Target: chloramphenicol phosphotransferase from Rhizobium leguminosarum, possibly a single domain of it: MGVRIVLIGFPGVGKLTIAKELSAMVSAKIVDNHWVNNPILRLLDEDGTAPLPKGIWEFTGPVRQTVLDAITAYAPSANFIFTHAGLEGDERSLRTFQQIAGAAEGCDAVLVPVRLL
Starting design, a nanobody numbered sequentially along the chain shown: QVQLQESGGGLVQAGGSLKLSCTASGLVSSIRMMGWFRQIARKKREFVASIFAITGKTNYLDSVKGRFIISRDDAKNTLYLQMNSLKPEDTAVYYCAAARYYLNPYNPDDYDYWGQGTQVTVSS

Modelled complex:
Amino acid sequence: MGVRIVLIGFPGVGKLTIAKELSAMVSAKIVDNHWVNNPILRLLDEDGTAPLPKGIWEFTGPVRQTVLDAITAYAPSANFIFTHAGLEGDERSLRTFQQIAGAAEGCDAVLVPVRLL
Amino acid sequence: QVQLQESGGGLVQAGGSLKLSCTASGLVSSIRMMGWFRQIARKKREFVASIFAITGKTNYLDSVKGRFIISRDDAKNTLYLQMNSLKPEDTAVYYCAAARYYLNPYNPDDYDYWGQGTQVTVSS
């Protein structure tokens, strides 16, 4: 039975630092949200200074789905730590969390959301 | 992109059995969850059973556990619902549903594709 830890917090709150500590403690692999977003966002703006089209975010969901498919097929019982921005009231942020949670349900994995302040 | 066609409904006496089928066509490789929902006129669609594509994990409405069995035949792209020990309260239109994403399997709003429905009537 695998664990799916979701570290939720604003950029700069230390999500990746905490993920690295937890990874050692629970023998989990980290799935950084930038792995999903950056292949898409860096096509238009590598340094974060240019505005992005609102529609760009429609491409990150399928990338996340592919990562989750691989976990489901090859490592359903392993432990993973996901990082997530978790903006309250944001439809895209909610949908991302729901996608991770649904995949965990499909693997009989235990979902552990953790909000960092 | 995905079409679903239900069959197998009908009239059956209480205690009897029916097996529903749902054939999927189109971009079936995109499907990650499938499920059965049922609806009594003008009420919300009620979750009955679901199955995840890759793991085959199943979920059931509590009142149908032990009586209904969801299954798939991947070679035929067909989803089944074996309904045993049917009761009059199982009378409803039964819908097959499929989703492209891992989401909440219990929530009908999380399914992208729906069949036309098949009537199941259980007489006392």
């Amino acid at each position: 039975m695998g664990v799916r830890i979701v570290l939720i917090g604003f950029p700069g709150v230390g999500k990746l630092t905490i993920a690295k500590e937890l990874s050692a403690m629970v023998s989990a692999k980290i799935v950084d949200n930038h792995w999903v977003n950056n292949p898409i966002l860096r096509l238009l703006d590598e340094d974060g200074t240019a505005p992005l089209p609102k529609g760009i975010w429609e491409f990150t969901g399928p990338v996340r789905q592919t990562v989750l498919d691989a976990i489901t097929a090859y490592a359903p019982s392993a432990n993973f730590i996901f990082t997530h921005a978790g903006l309250e009231g944001d439809e895209r942020s909610l949908r991302t969390f729901q996608q991770i949670a649904g995949a965990a349900e499909g693997c009989d994995a235990v979902l552990v959301p953790v909000r960092l302040l | 992109q995905v079409q679903l066609q239900e069959s197998g409904g009908g009239l059956v006496q209480a205690g009897g059995s029916l097996k529903l089928s749902c054939t999927a066509s189109g971009l079936v490789s995109s499907i990650r969850m499938m499920g059965w929902f049922r609806q009594i006129a003008r009420k919300k669609r009620e979750f009955v059973a679901s199955i995840f594509a890759i793991t085959g994990k199943t979920n059931y409405l509590d009142s149908v556990k032990g009586r209904f069995i969801i299954s798939r035949d991947d070679a035929k792209n067909t989803l089944y619902l074996q309904m045993n020990s049917l009761k009059p309260e199982d009378t409803a239109v039964y819908y097959c549903a499929a989703a492209r994403y891992y989401l909440n399997p219990y929530n009908p709003d999380d399914y992208d594709y729906w069949g036309q429905g098949t009537q199941v009537t259980v007489s006392s």

The structures and binding effects described here are all computed estimates, and only experiments could confirm them.

## Trial 1: F52W

Does the design bind differently if the phenylalanine at position 52, in CDR2, becomes a tryptophan? The starting design is the first incumbent, the design each substitution is judged against.

Prediction: Binding is essentially unchanged by the model, and the incumbent stays. In the incumbent, the binder's F52 lies against E105 and G106, at the end of a target helix. The model does not place W52 with confidence, so its new contacts cannot be read. A plausible reading is that either large aromatic ring can cover this patch.

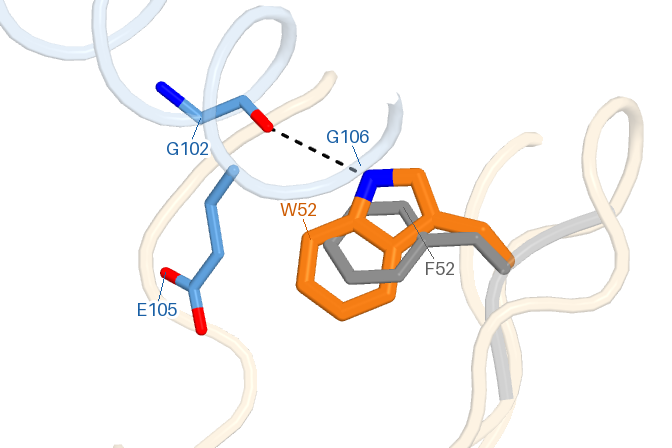
Close-up of F52W, with the old side chain in gray, the new one in orange and the target's G102, E105 and G106 in blue. Throughout, dashed lines are the polar contacts of just the one model drawn; only those that persist from model to model count as bonds in the text.

## Trial 2: F52Y + I54L + K57R

What happens when three CDR2 residues change together, each to a fairly similar one?

Prediction: The combination is predicted to weaken binding, so none of it is kept. In the incumbent, F52 covers E105 and G106, while I54 nestles against D69, T72 and A73. K57 forms salt bridges with E105 and D108 and hydrogen-bonds to the backbone of E105. None of the three replacements is placed confidently. Arginine keeps lysine's positive charge but is bulkier, so a poorer fit there is possible, though the trial cannot say which substitution does the harm.

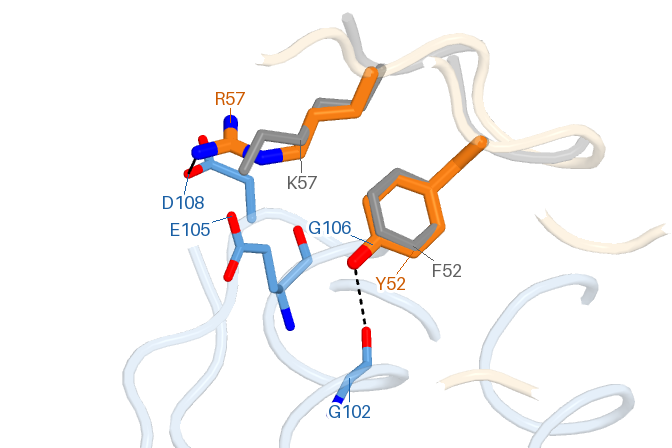
Close-up of F52Y and K57R beside the target's G102, E105, G106 and D108.

## Trial 3: Y102N

Can a small polar asparagine stand in for the tyrosine at position 102, in CDR3?

Prediction: The modelled interface deteriorates, and Y102 stays in the incumbent. This tyrosine touches more of the target than any other binder residue: it rests on Q65, L68, D69, G102 and A103, and hydrogen-bonds to D69. N102 has no reliable position in the model. Asparagine is polar but has no aromatic ring, so the likely loss is the broad surface that spans these helical residues.

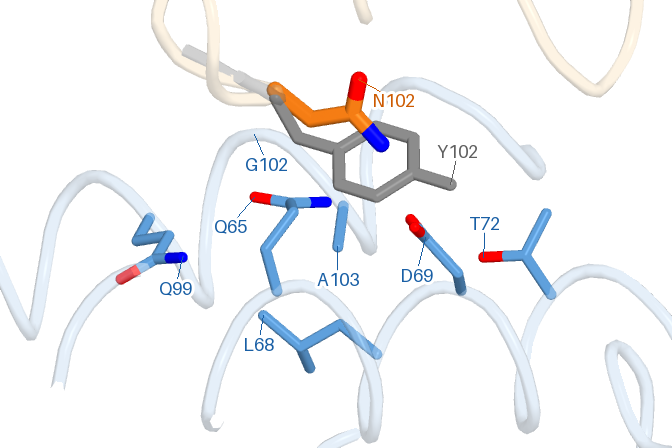
Close-up of Y102N with the target's Q65, L68, D69, T72, Q99, G102 and A103.

## Trial 4: R32S

How much depends on the charge at position 32, in CDR1, if its arginine becomes a serine?

Prediction: This design is less likely to bind, by the model, and the incumbent is retained. R32 sits against the target's D69 and forms a salt bridge with it. Where S32 would settle is uncertain, but serine is short and uncharged, so it cannot replace that salt bridge. Losing the pairing of opposite charges is the probable reason for the decline.

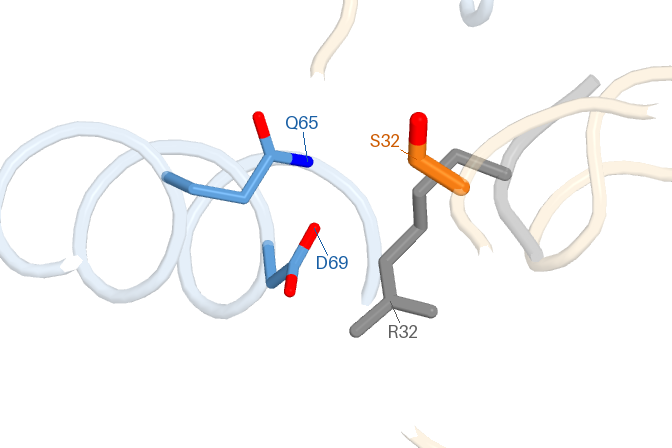
Close-up of R32S near the target's Q65 and D69.

## Trial 5: F52W + Y102F + P105V

F52W returns, now joined by two CDR3 substitutions, Y102F and P105V. How does the trio fare?

Prediction: Predicted binding is reduced, and all three substitutions are dropped. In the incumbent, F52 covers E105 and G106, P105 also leans on E105, and Y102 combines its wide contact with a hydrogen bond to D69. The model is unsure of all three new side chains. Phenylalanine keeps the ring of Y102 but lacks the hydroxyl, so the bond to D69 may be what is missed; the effect of P105V cannot be separated from it.

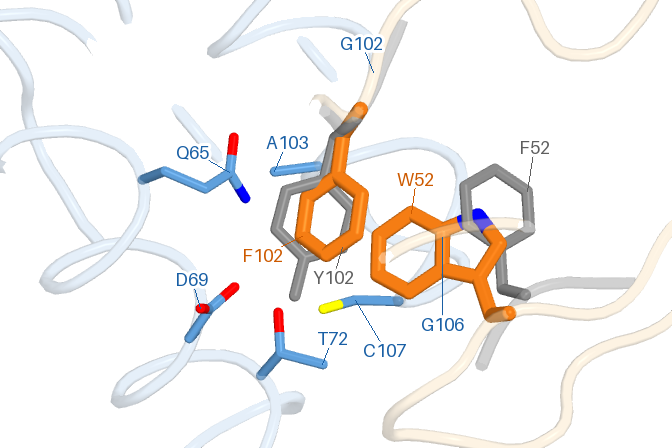
Close-up of F52W and Y102F with the target's Q65, D69, T72, G102, A103, G106 and C107.

## Trial 6: R100Y + Y102V + L103V

Three neighbours in CDR3 change at once: what do a tyrosine at 100 and valines at 102 and 103 do?

Prediction: The set is predicted to be harmful, and the incumbent keeps its own CDR3. R100 makes only slight contact with the target's Q65, whereas Y102 spans Q65 to A103 and bonds to D69, and L103 lies over R95 and Q98. No replacement has a dependable position. Valine is smaller than either residue it replaces and cannot hydrogen-bond through its side chain, so lost coverage is a fair inference, with the blame still shared.

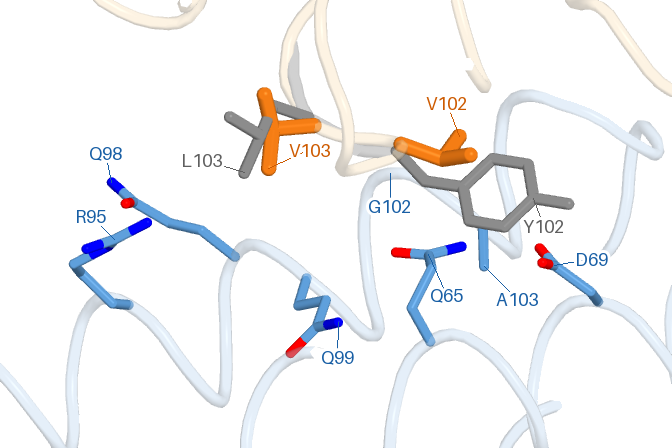
Close-up of Y102V and L103V with the target's Q65, D69, R95, Q98, Q99, G102 and A103.

## Trial 7: A53V

What does a slightly larger hydrophobic residue do at position 53, in CDR2, between F52 and I54?

Prediction: The substitution is predicted to be helpful, and V53 joins the incumbent. Neither A53 nor V53 keeps a steady contact with the target, so the contacts do not explain the gain. An indirect effect on the CDR2 loop is possible, but nothing here demonstrates one.

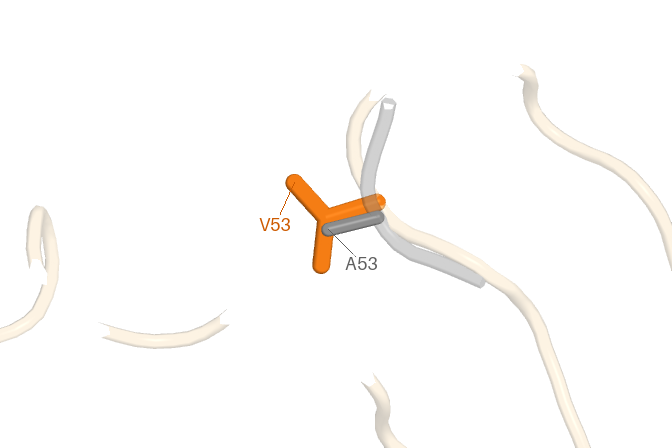
Close-up of A53V, with no target residue close enough to be drawn.

## Trial 8: F52M + I54L + Y106S

With V53 in place, can CDR2 take a methionine at 52 and a leucine at 54 while CDR3 takes a serine at 106?

Prediction: By the model, this design is far less likely to bind, and the incumbent stands. F52 covers E105 and G106, I54 fills the space by D69, T72 and A73, and Y106 hydrogen-bonds to E105. The replacements cannot be located with confidence. Two aromatic rings disappear together, which may well matter, but the trial does not divide the damage among its three substitutions.

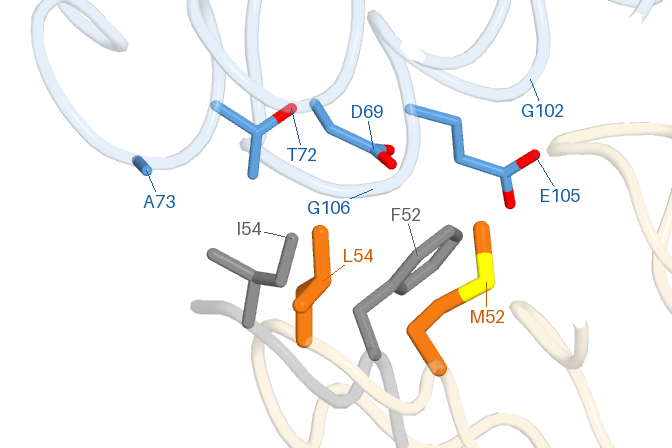
Close-up of F52M and I54L with the target's D69, T72, A73, G102, E105 and G106.

## Trial 9: P108A

Does the proline at position 108, in CDR3, matter, or will an alanine do?

Prediction: The change looks harmless, with no real difference in predicted binding, and the incumbent keeps P108. Neither residue holds a steady contact with the target. Proline is the more rigid of the two, yet any loss of stiffness in the loop does not register in this prediction.

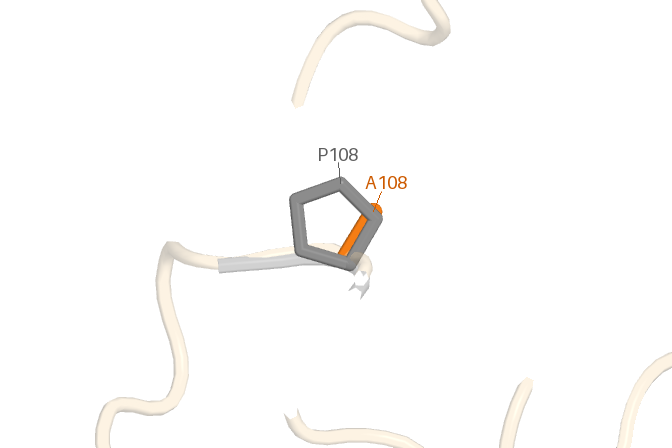
Close-up of P108A in the then-incumbent, with no target residue close enough to be drawn.

## Trial 10: F52S

What if position 52 loses its aromatic ring altogether and carries a serine?

Prediction: The modelled interface deteriorates severely, and F52 remains. The phenylalanine covers E105 and G106; the model finds no trustworthy place for S52. Serine is small and polar, so it probably leaves much of that patch uncovered. Here the substitution stands alone, so the large predicted loss belongs to position 52 itself.

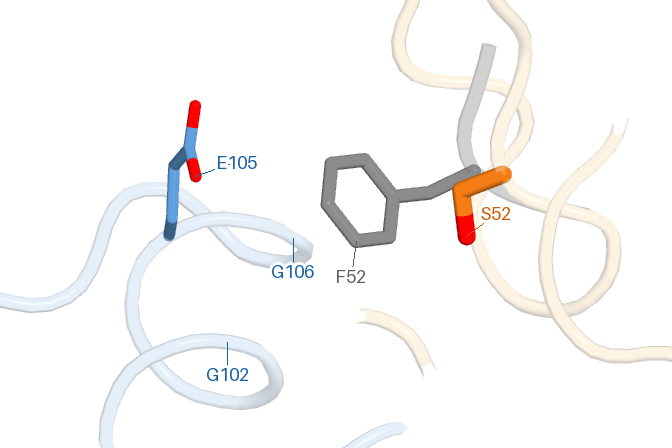
Close-up of F52S with the target's G102, E105 and G106.

## Trial 11: L103Y

Position 103, in CDR3, faces a polar and positively charged stretch of the target. What does a tyrosine do there in place of leucine?

Prediction: It is predicted to strengthen binding by a wide margin, and Y103 enters the incumbent alongside V53. In the preceding incumbent, L103 rests on Q98 alone; Y103 reaches R95, Q98 and Q99. P105 loses its packing against E105, a cost the model evidently outweighs. The likely reason is size and character: a large aromatic side chain with a polar hydroxyl covers more of this surface than leucine can.

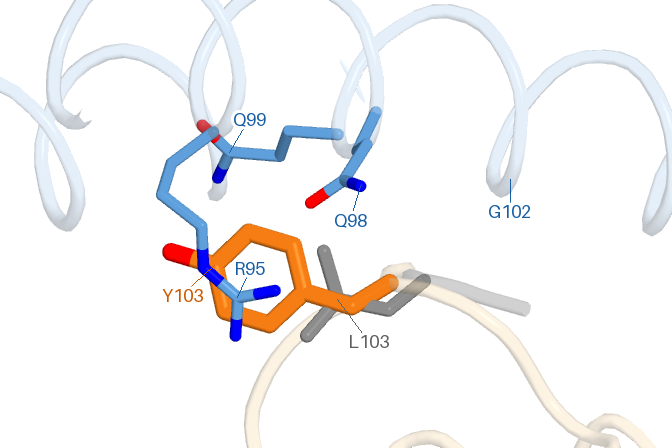
Close-up of L103Y with the target's R95, Q98, Q99 and G102.

## Trial 12: F52N

Would asparagine, polar but larger than serine, be tolerated at position 52?

Prediction: Predicted binding is greatly reduced, so the incumbent still carries F52. The aromatic contact with E105 and G106 is again what is at stake, and N52 has no settled position in the model. Asparagine, like serine, offers no ring, and a side chain able to hydrogen-bond does not appear to make up for that.

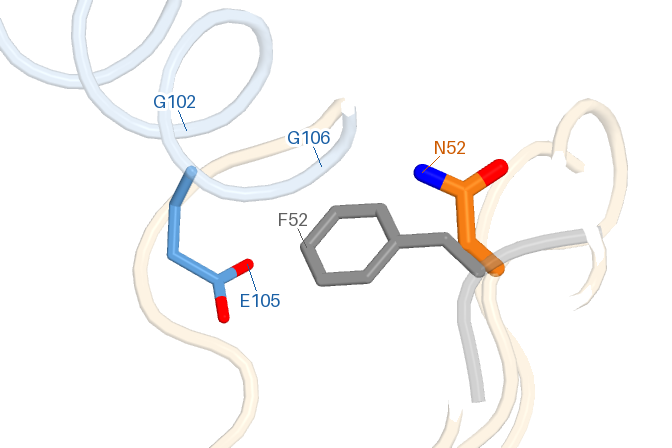
Close-up of F52N with the target's G102, E105 and G106.

## Trial 13: R32Y + Y101D + D110W

How does the design respond when charge is removed at 32 and 110 and introduced at 101?

Prediction: The combination is predicted to be badly harmful, and the incumbent is unchanged. R32 in CDR1 forms a salt bridge with the target's D69, and D110 in CDR3 forms another with R95. Between them in sequence, Y101 rests on P62 and Q65. All three new residues are poorly defined. Neither tyrosine nor tryptophan can restore a salt bridge, so lost charge pairing probably contributes, while the share due to Y101D stays unknown.

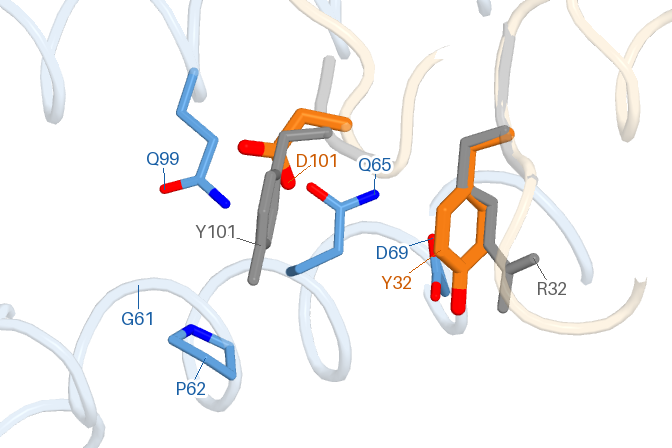
Close-up of R32Y and Y101D laid onto the earlier design's pose, with the target's G61, P62, Q65, D69 and Q99.

## Trial 14: P108A

The incumbent has gained Y103 since P108A was first tried. Does the substitution behave differently in this setting?

Prediction: Binding is again about the same by the model, and P108 is kept. As before, neither proline nor alanine holds a steady contact with the target. The repeat suggests that this position is tolerant with either leucine or tyrosine at 103.

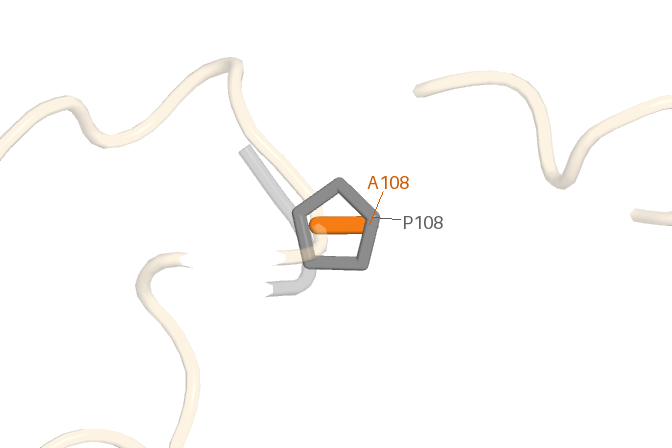
Close-up of P108A in the incumbent carrying Y103, with no target residue close enough to be drawn.

## Trial 15: K57L + Y102F + Y106W

What follows when a charged lysine becomes leucine, and two CDR3 tyrosines become phenylalanine and tryptophan?

Prediction: The model expects much weaker binding, and none of the three is carried forward. K57 has salt bridges to E105 and D108, Y102 hydrogen-bonds to D69, and Y106 hydrogen-bonds to E105. The new side chains have no clear placement. Leucine cannot carry lysine's charge and phenylalanine lacks tyrosine's hydroxyl, so a loss of polar pairing with this acidic surface is the likely theme, though not one that can be pinned on a single position.

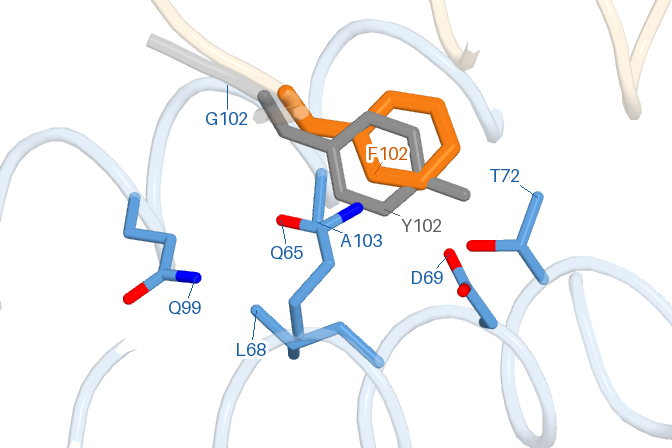
Close-up of Y102F laid onto the earlier design's pose, with the target's Q65, L68, D69, T72, Q99, G102 and A103.

## Trial 16: V28I

Does a slightly longer hydrophobic side chain at position 28, in CDR1, make any difference?

Prediction: Predicted binding barely moves, and the incumbent keeps V28. Neither valine nor isoleucine has a steady contact with the target. The two are also close in size and equally nonpolar, so a neutral result is unsurprising.

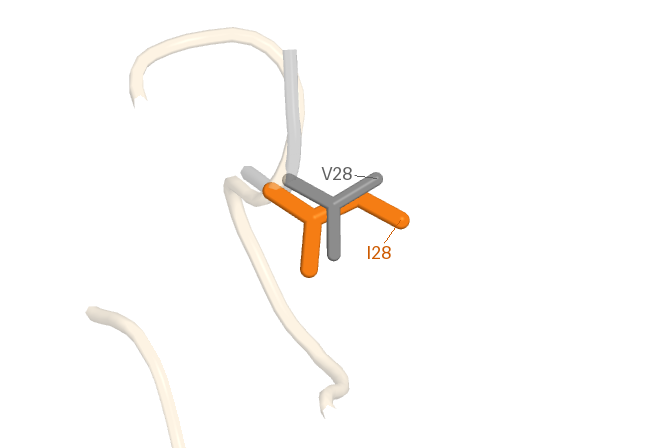
Close-up of V28I, with no target residue close enough to be drawn.

## Trial 17: T55S + Y101W + P105Y

One CDR2 trim and two larger CDR3 aromatics arrive together. What do they do as a set?

Prediction: The modelled interface improves, and all three join V53 and Y103 in the incumbent. S55 keeps the hydrogen bond to the backbone of G106 but gives up T55's packing there. W101 extends the contact with P62 and Q65 to G61, and Y105 covers E105, which P105 only grazes. The hydrogen bonds from Y102's backbone to Q65 and from Y106 to E105 disappear. Greater aromatic coverage may outweigh these losses, but the trial does not show which substitution helps.

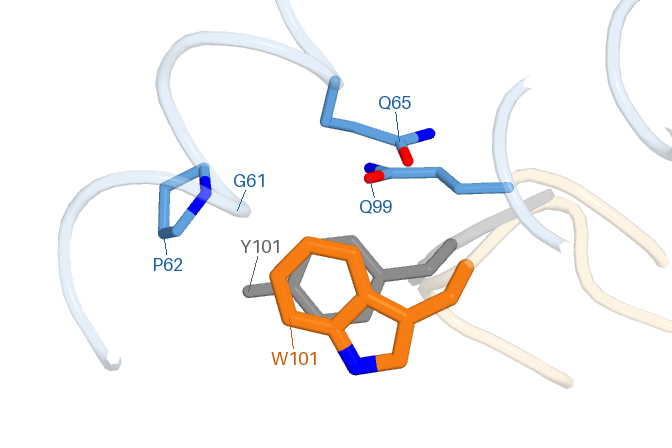
Close-up of Y101W with the target's G61, P62, Q65 and Q99.

## The best design

The best design overall carries A53V + T55S + Y101W + L103Y + P105Y, and is predicted to bind far better than the start: QVQLQESGGGLVQAGGSLKLSCTASGLVSSIRMMGWFRQIARKKREFVASIFVISGKTNYLDSVKGRFIISRDDAKNTLYLQMNSLKPEDTAVYYCAAARWYYNYYNPDDYDYWGQGTQVTVSS

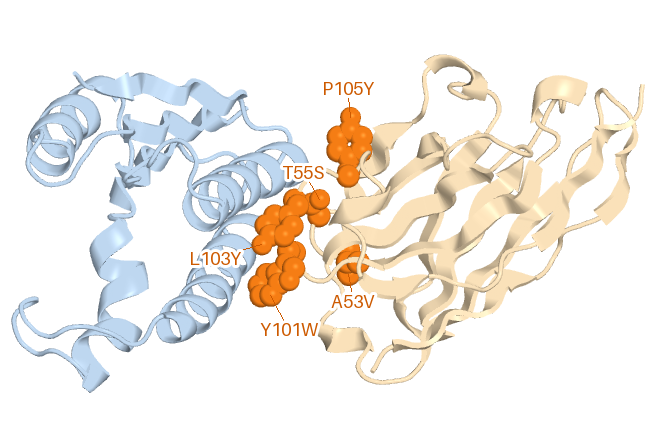
The whole final complex, with the target in pale blue, the binder in pale orange and the side chains that differ from the start as orange spheres.

## What does this target want from a binder?

The predictions favor a binder that matches charge at the edges and lays aromatic rings across the helices between. The target's acidic D69, E105 and D108 call for positive partners. R32 answers D69, and serine in its place is predicted to weaken binding. K57 answers E105 and D108; arginine and leucine there appear only in losing combinations, so keeping lysine is the cautious choice. The target's R95 wants a negative partner, a role D110 fills, though its replacement was tested only alongside others.

Position 52 needs a large aromatic: phenylalanine and tryptophan are predicted to be about equal, while serine and asparagine are strongly disfavored. Position 102 is best left as tyrosine, since asparagine alone weakens predicted binding, and phenylalanine and valine appear only in weaker sets. At 103, tyrosine is the clearest single gain, reaching R95, Q98 and Q99. Tryptophan at 101 and tyrosine at 105 look promising, but they were tested together with T55S. I54 fits beside D69, T72 and A73, and leucine there is unproven.

Away from the contacts, positions 28 and 108 tolerate the small changes tried, while A53V helps for reasons the contacts do not reveal. What the predictions advise against is putting small polar residues where aromatics cover the helices, or giving up the charged partners of D69, E105, D108 and R95.